The target is RlmH from Clostridiaceae, an enzyme that methylates a pseudouridine in 23S ribosomal RNA. The sequence used here may cover only one domain.

Target: MIKILIYEASHHKDPFTKRALAEYSKRLSRIASIRYKKLDNAPNGAIYFCSGGTPLTSPQLATRFAAQLQVGNELHLVLDSPKSDVSETIQLVSLPLTGGTESVLLLEQVYRTFKINHGEPYHK

Starting design, an 86-residue minibinder: SKKKLIKIMKKLKKELEKIIKNITEDSEKKLEKIVKSFVKVHKKVDFSDPELSKAFMKLMTAMYRAIAKVNNLELDVVEAYKDDEQ

Folding the sequences together gives this model.
Amino acid sequence: MIKILIYEASHHKDPFTKRALAEYSKRLSRIASIRYKKLDNAPNGAIYFCSGGTPLTSPQLATRFAAQLQVGNELHLVLDSPKSDVSETIQLVSLPLTGGTESVLLLEQVYRTFKINHGEPYHK
Amino acid sequence: SKKKLIKIMKKLKKELEKIIKNITEDSEKKLEKIVKSFVKVHKKVDFSDPELSKAFMKLMTAMYRAIAKVNNLELDVVEAYKDDEQ
């Protein structure tokens, strides 16, 4: 089972955000578990996301996630790090957002990339 | 006032729906203005009130759809919520 570790600062969780995050955890539960961690615990080689990063398509993001999963069974994903001197910073959206919106968008992209990487071609 | 807050949320939702229907060169700037107004609304909503919570859920669904359209993203889970906007 894959571990998805999301490193984030605290954020306000309204009922919409809570519902959306729970739904993604449910849809992924057969193949991945989701854990939330504090930003300062992010390991070397984590994948960083910020509004000023490089925009990627879903297939490009799926390739990036697959590369990290070849090394181990864990994805380490960092949201809104103020320290972005790493060479690979990816844009989720062009706008800075609030209210846990970025966490929901991140999990949607994780869900889509897993459908691409672990989808029906390998199961059929 | 509760009625005023619901009216603002419905207005913002309609503005987001216009962006969703017709992406233009101005859509990102319009969305940025709506996000600023949304922040003010988010701070005022009493989520324990069923009427306010319902209006907020409809607004949030439109917000995520507009963000996805402007950023050329697909949002499978959020798209499922549009049927809950009754």
């Amino acid at each position: 089972m894959i571990k998805i570790l999301i490193y984030e600062a605290s954020h306000h969780k309204d009922p919409f955000t809570k519902r959306a995050l729970a739904e993604y955890s449910k849809r992924l539960s057969r193949i991945a578990s989701i854990r939330y961690k504090k930003l300062d615990n992010a390991p070397n080689g984590a994948i960083y996301f910020c509004s000023g990063g490089t925009p990627l398509t879903s297939p490009q993001l799926a390739t990036r996630f697959a590369a990290q999963l070849q090394v181990g069974n864990e994805l380490h994903l960092v949201l809104d790090s103020p320290k972005s001197d790493v060479s690979e910073t990816i844009q989720l959206v062009s706008l800075p957002l609030t209210g846990g919106t970025e966490s929901v968008l991140l999990l949607e992209q994780v869900y889509r990339t897993f459908k691409i990487n672990h989808g029906e071609p390998y199961h059929k | 006032s509760k009625k005023k807050l619901i009216k603002i949320m419905k207005k913002l939702k309609k503005e987001l729906e216009k962006i969703i229907k017709n992406i233009t060169e101005d859509s990102e700037k319009k969305l940025e203005k709506i996000v600023k107004s949304f922040v003010k609304v988010h701070k005022k909503v009493d989520f324990s009130d069923p009427e306010l919570s319902k209006a907020f859920m409809k607004l949030m669904t439109a917000m995520y759809r507009a963000i996805a359209k402007v950023n050329n993203l697909e949002l499978d889970v959020v798209e499922a919520y549009k049927d809950d906007e009754q």

The site on the target spans a helix carrying Phe16, Arg19, Ala20, Glu23 and Tyr24, the nearby loop residue Asp14, a loop from Leu92 to Gly100, and a helical stretch from Thr101 to Arg112. Each step mutates the working design, meaning the best binder so far, and is judged against it. All structures and binding effects come from computation, not experiment.

## Step 1: Y64Q and V77W

Let's start with Y64Q and V77W, which together are predicted to hurt binding badly. The binder's Tyr64 packs against the target's Thr101 and Val104, and its Val77 against the target's Tyr24. The variant has no reliable pose, so lost aromatic packing and crowding by tryptophan both remain guesses.

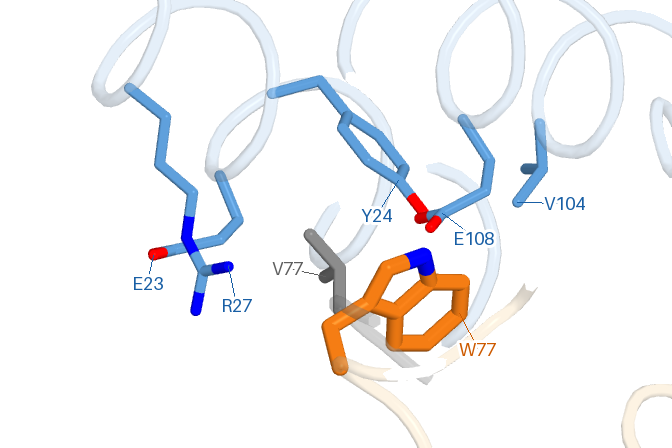
V77W overlaid on the earlier pose near Tyr24, Val104 and Glu108, with the old side chain gray, the new one orange and target residues blue. In every panel, a dashed line is a polar contact in that particular model; a bond that most other predictions lack is treated as absent in the text.

## Step 2: L75E and D84L

In predicted binding, L75E with D84L is a step backward. The binder's loop residue Leu75 lies against the target's Leu105 and Glu108, while its Asp84 forms a salt bridge with the target's Arg19. Placing glutamate beside glutamate could be costly, but the new pose is too uncertain to tell.

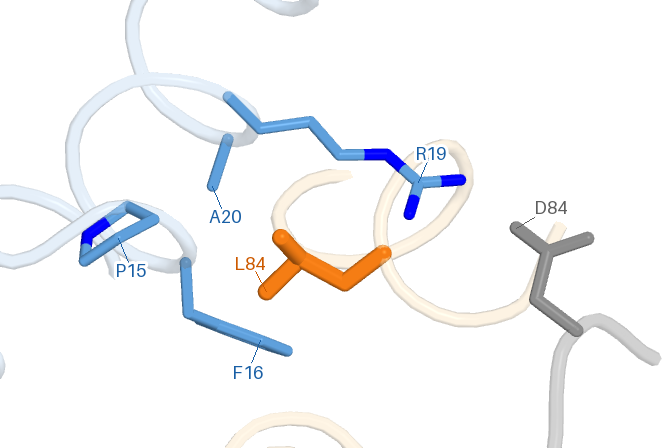
D84L overlaid on the earlier pose, near the target's Phe16 and Arg19.

## Step 3: H42Q and Y81F

With H42Q and Y81F, the computed verdict is improvement, and both mutations are kept. Gln42, in binder helix 2, preserves histidine's hydrogen bond to the target's Asp14 and adds one to the Gly99 backbone. In helix 4, the ring at 81 shifts from the target's Phe16 and Ala20 to Arg19 and Ala20. Either change could be responsible.

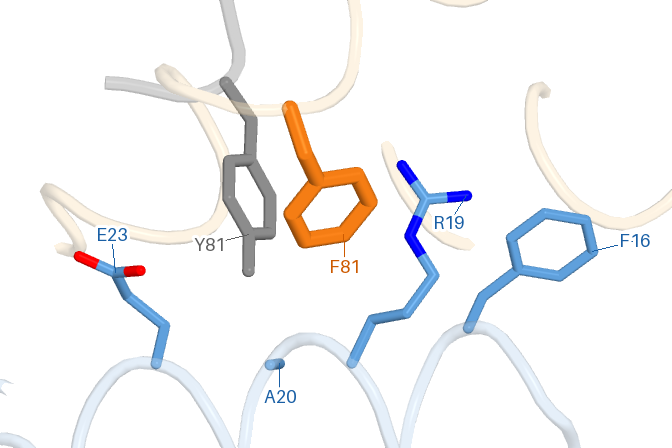
Y81F beside the target's Phe16, Arg19 and Ala20.

## Step 4: F47M and V77I

F47M plus V77I likely binds more loosely, according to the prediction. The binder's Phe47 covers the target's Asp14, Pro15 and Phe16, whereas methionine reaches only Pro15. Ile77 adds contact with the target's Glu23, but the binder's Gln42 loses its hydrogen bonds. Weaker support around Asp14 may outweigh the gains.

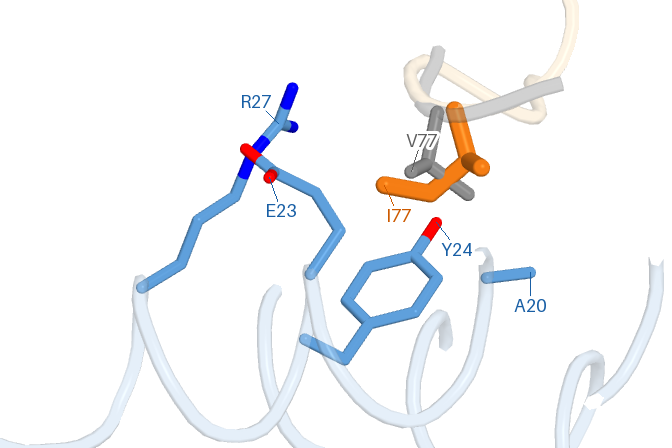
V77I beside the target's Ala20, Glu23 and Tyr24.

## Step 5: A80L

Next comes A80L, which is predicted to help and joins the working design. Alanine at this helix 4 position has no lasting contact with the target. Leucine packs against the target's Ala20 and Glu23, and its backbone hydrogen-bonds to Arg19. The longer side chain probably fills unused space, even as its binder neighbours Val77 and Phe81 give up contact with Ala20.

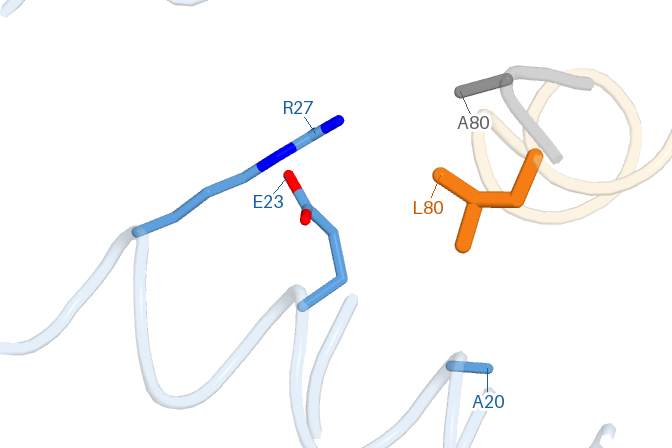
A80L beside the target's Ala20, Glu23 and Arg27.

## Step 6: V35I

For modelled binding, V35I is neither a gain nor a loss. Valine, in binder helix 2, rests on the target's Leu97, while isoleucine only grazes Leu95, Leu97 and Thr98. The extra carbon apparently finds nothing to fill, and valine stays.

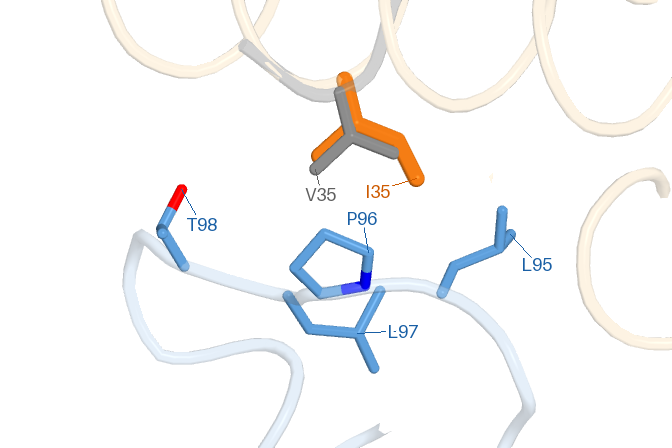
V35I beside the target's Leu95, Leu97 and Thr98.

## Step 7: E32K and D76E

If E32K and D76E are introduced, expect essentially no change in binding, so neither is kept. Lys32 holds on to the target's Leu95 but leaves Pro96. Glu76 retains the salt bridge to the target's Arg27 and loses its links to Arg112 and Tyr122. It also escapes the like charge of Glu108, which may compensate.

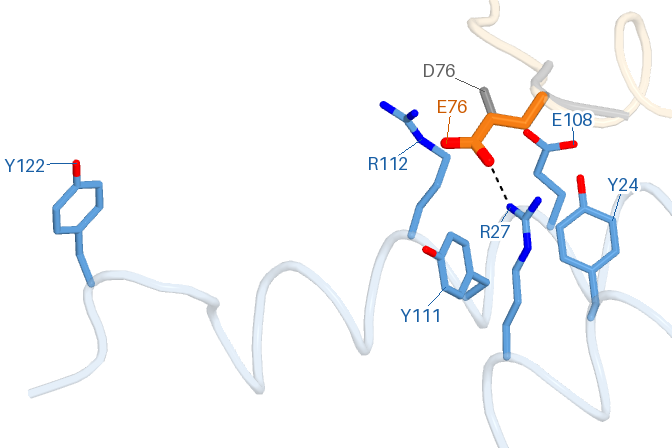
D76E among the target's Arg27, Glu108, Arg112 and Tyr122.

## Step 8: F47W and I67Q

The prediction for F47W with I67Q is a much looser binder. Trp47 contacts the target's Asp14 and Pro15 but misses Phe16, and the binder's Gln42 loses its bond to the target's Gly99. In helix 3, Gln67 presses a polar amide against the target's Val93 and Leu97, which isoleucine only brushed. Either mismatch might explain the drop.

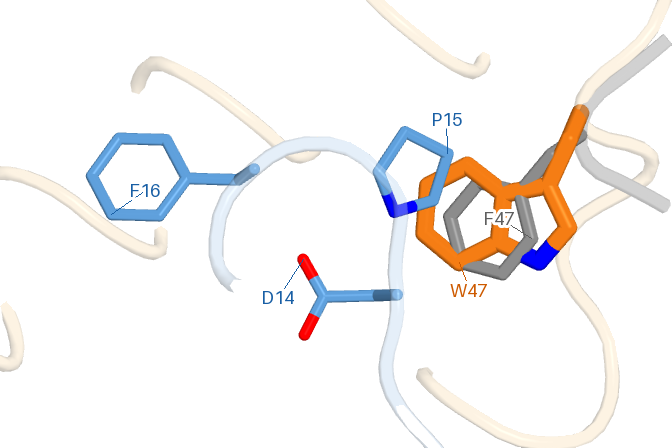
F47W beside the target's Asp14, Pro15 and Phe16.

## Step 9: F38Y and D84M

Consider F38Y and D84M, which help predicted binding and are both carried forward. Tyr38, in binder helix 2, skims the target's Thr101 as phenylalanine did, and now Asp14 too. Met84 trades the salt bridge with the target's Arg19 for packing on Phe16 and Arg19. Flexible methionine may suit this patch, though the pairing prevents assigning credit.

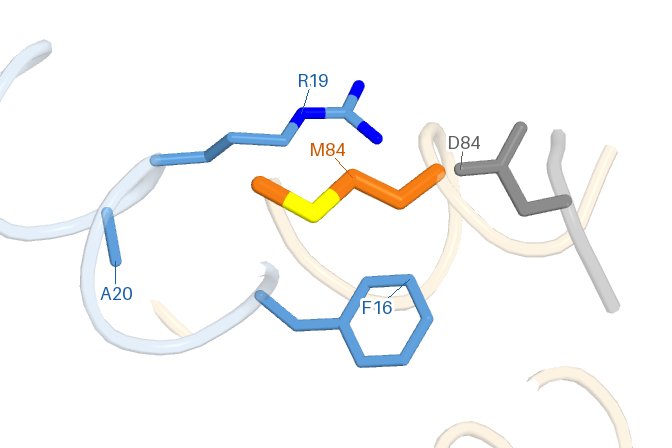
D84M beside the target's Phe16, Arg19 and Ala20.

## Step 10: S53Y

In terms of computed binding, S53Y is a setback. Serine and tyrosine at this helix 3 position both touch the target's Phe16, so the contacts offer no clear explanation. A large ring may fit poorly in an already busy area.

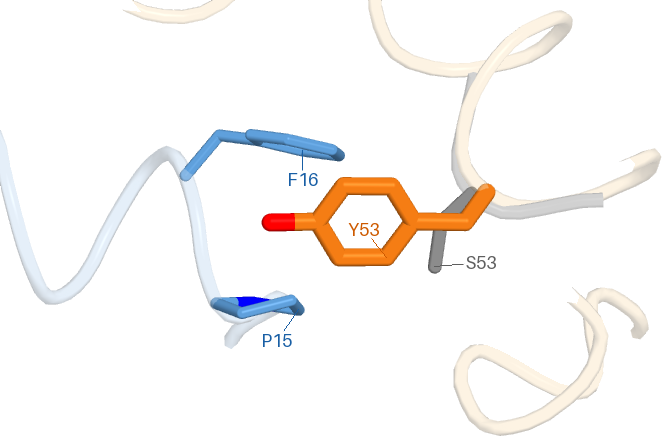
S53Y beside the target's Pro15 and Phe16.

## Step 11: E32I

With E32I, the predicted verdict is no real change. The binder's Glu32 lies against the target's Pro96, and isoleucine adds Leu95. This extra hydrophobic contact seems to count for little, and glutamate stays.

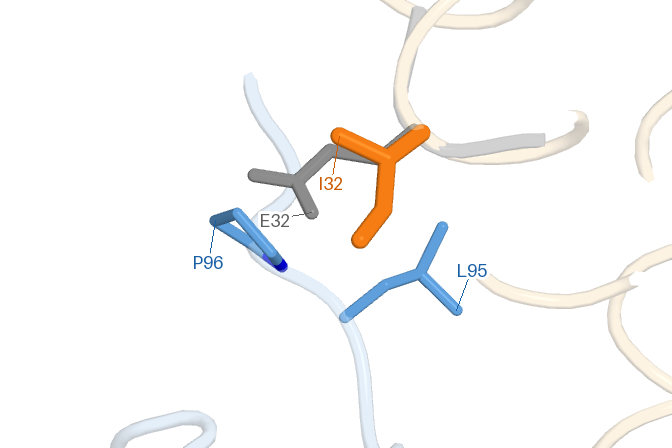
E32I beside the target's Leu95 and Pro96.

## Step 12: Q42E and Y64F

Q42E plus Y64F is expected to bind far more weakly. Phe64 keeps tyrosine's packing on the target's Thr101, Val104 and Leu105. Glu42 hydrogen-bonds to the backbone of the target's Asp14, but sits near its negative side chain and loses Gly99. Charge repulsion is the likelier culprit, although the missing hydroxyl at 64 could also matter.

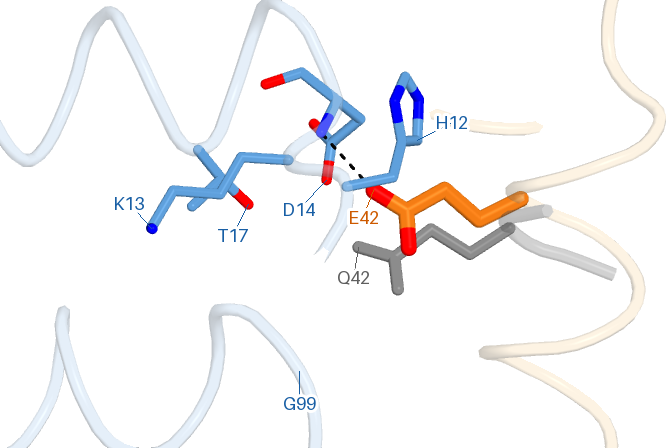
Q42E near the target's Asp14, Thr17 and Gly99.

## Step 13: E74I

Now take E74I, which severely hurts predicted binding. The backbone of the binder's Glu74 hydrogen-bonds to the target's Arg112. Isoleucine makes no stable contact, and the binder adopts a different pose. Since a backbone bond needs no particular side chain, glutamate may matter through the loop's shape or its attraction to arginine.

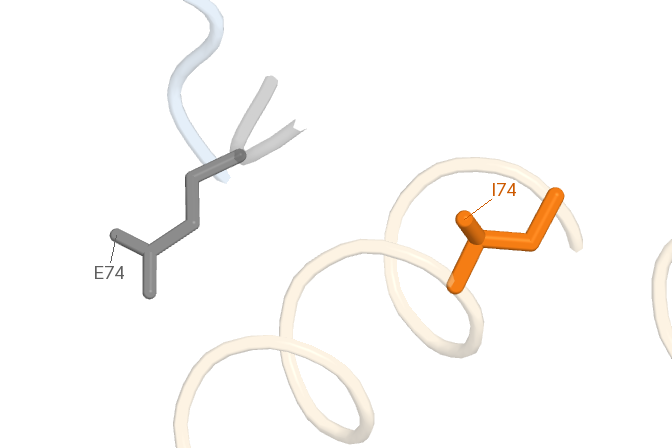
E74I with the old binder overlaid on the new pose, and no target residue near enough to draw.

## Step 14: M57L

For predicted binding, M57L is an improvement, and it enters the working design. Both side chains reach from binder helix 3 to the target's Phe16, and the binder's Phe81 now regains contact with that ring. Leucine, being less flexible, may organize this hydrophobic cluster better.

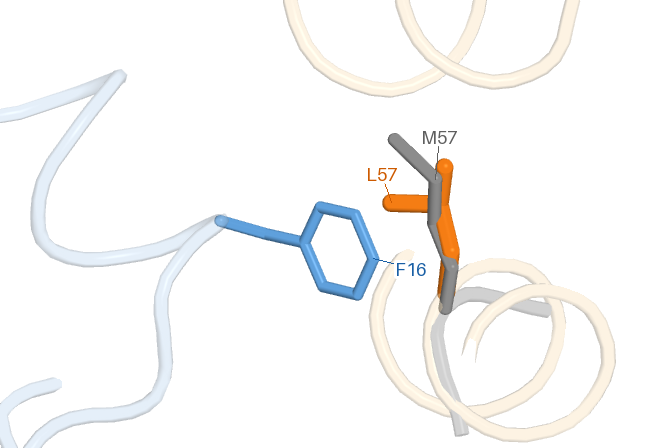
M57L beside the target's Phe16.

## Step 15: E32K

If E32K is introduced alone, modelled binding stays about level. The binder's side chain swaps the target's Pro96 for Leu95. With acidic, basic and hydrophobic residues faring alike, this position looks permissive, and glutamate remains.

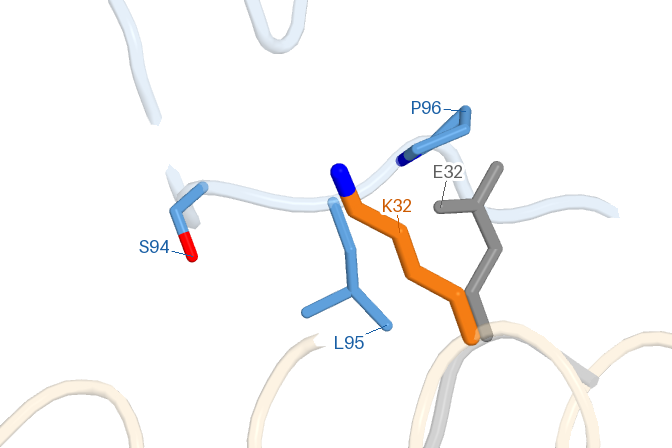
E32K near the target's Ser94, Leu95 and Pro96.

## Step 16: E28K

E28K is predicted to be on par with the working design and is not kept. In binder helix 2, Glu28 hydrogen-bonds to the target's Ser94. Lysine bonds to that residue's backbone instead and packs on Ser94 and Leu95, apparently an even trade.

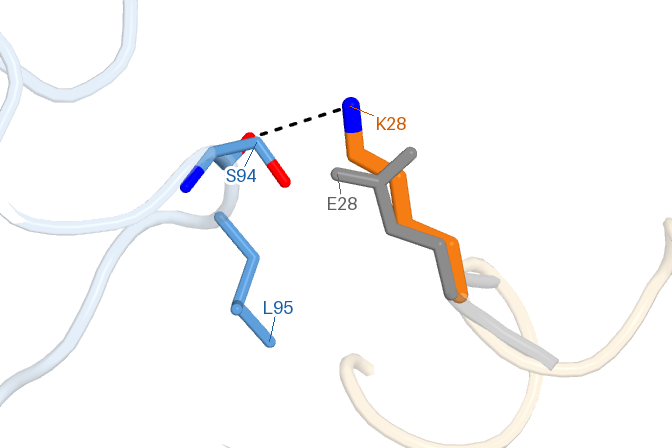
E28K beside the target's Ser94 and Leu95.

## Step 17: Q42E and E74R

Let's look at Q42E with E74R, a pair predicted to hurt binding greatly. No dependable pose emerges. In the working design, Gln42 bonds to the target's Asp14 and Gly99, and Glu74 to its Arg112. Each mutation would bring like charges together, so either could be at fault.

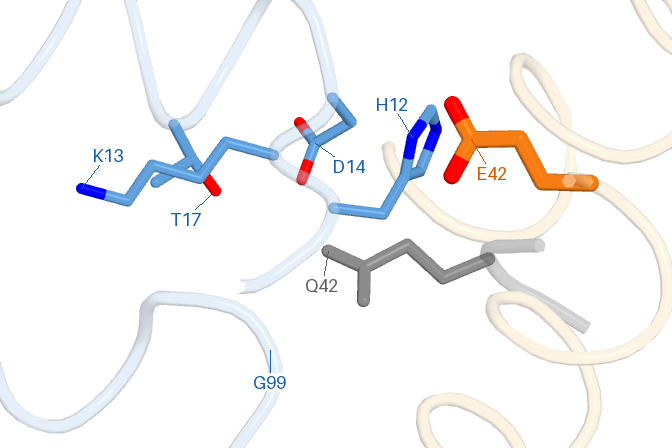
Q42E overlaid on the earlier pose, near the target's Asp14 and Gly99.

## Step 18: L57E

In computed binding, L57E is a large step backward. Glutamate still touches the target's Phe16, but the binder's Ser53 no longer does. Burying a charge against an aromatic ring probably carries a cost that methionine and leucine avoid.

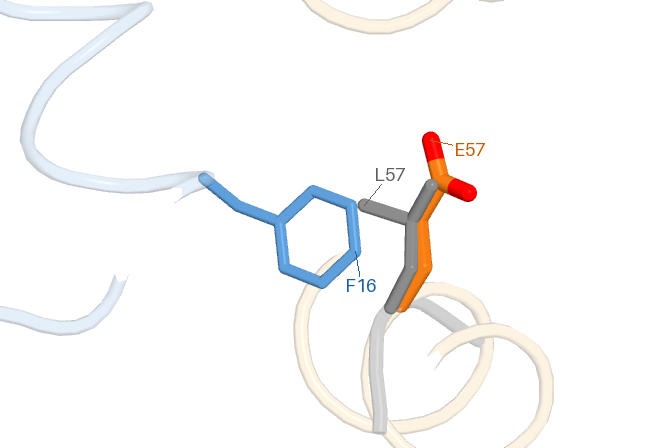
L57E beside the target's Phe16.

## Step 19: V39S

With V39S, the expected verdict is little or no change, so valine stays. In binder helix 2, Val39 packs on the target's Thr98, while serine hydrogen-bonds to it. Threonine offers both a methyl and a hydroxyl, which may be why either partner serves.

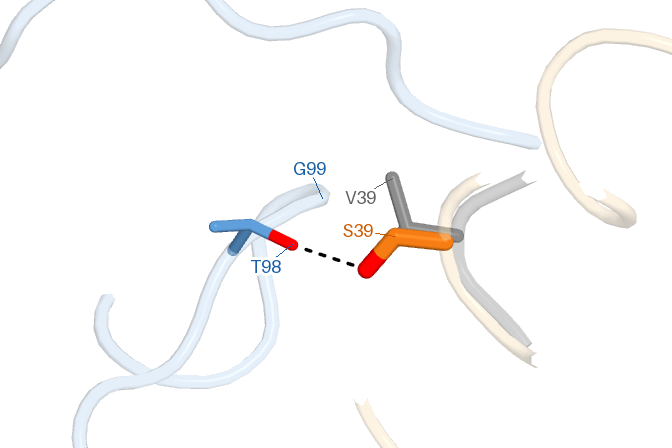
V39S beside the target's Thr98 and Gly99.

## What this target wants

The best design overall comes from step 14 and carries F38Y, H42Q, M57L, A80L, Y81F and D84M. Its modelled interface is confident, and it is predicted to bind far better than the start.

Final design: SKKKLIKIMKKLKKELEKIIKNITEDSEKKLEKIVKSYVKVQKKVDFSDPELSKAFLKLMTAMYRAIAKVNNLELDVVELFKDMEQ

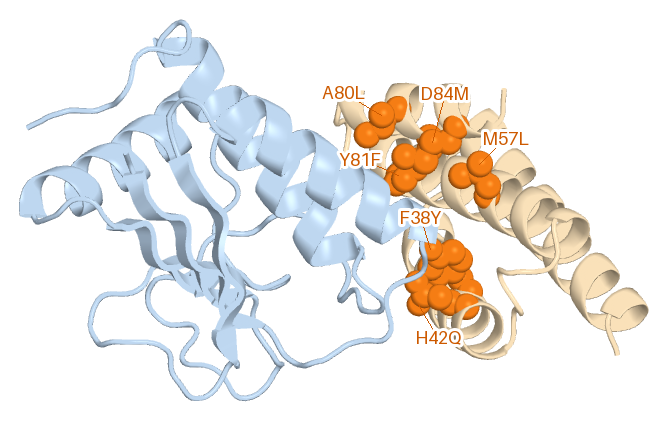
The final complex, with the target pale blue, the binder pale orange and side chains that differ from the start as orange spheres.

The predictions favor a hydrophobic cluster around the target's Phe16, built from the binder's Phe47, Phe56, Leu57, Met60, Phe81 and Met84, with a small serine at 53. They also favor leucine at 80, reaching the target's Ala20 and Glu23. These leucines at 57 and 80 are the gains shown in isolation.

Near the target's Asp14 and Gly99, the preferred binder residue is a neutral hydrogen bonder, Gln42. Near its Arg112, the models favor keeping Glu74 and an acidic residue at 76. The binder's Tyr64, Ile67, Leu75 and Val77 cover the target's hydrophobic surface from Val93 to Leu105 and at Tyr24, although they were only mutated in pairs. The binder's Asn71, never varied, hydrogen-bonds to the target's Ser94. Binder positions 28, 32, 35 and 39 tolerate the substitutions tried.

The predictions argue most directly against glutamate at 57, tyrosine at 53 and isoleucine at 74. Paired mutations also suggest avoiding a negative charge at 42, replacements for Phe47, and polar residues at 64, 67 and 75.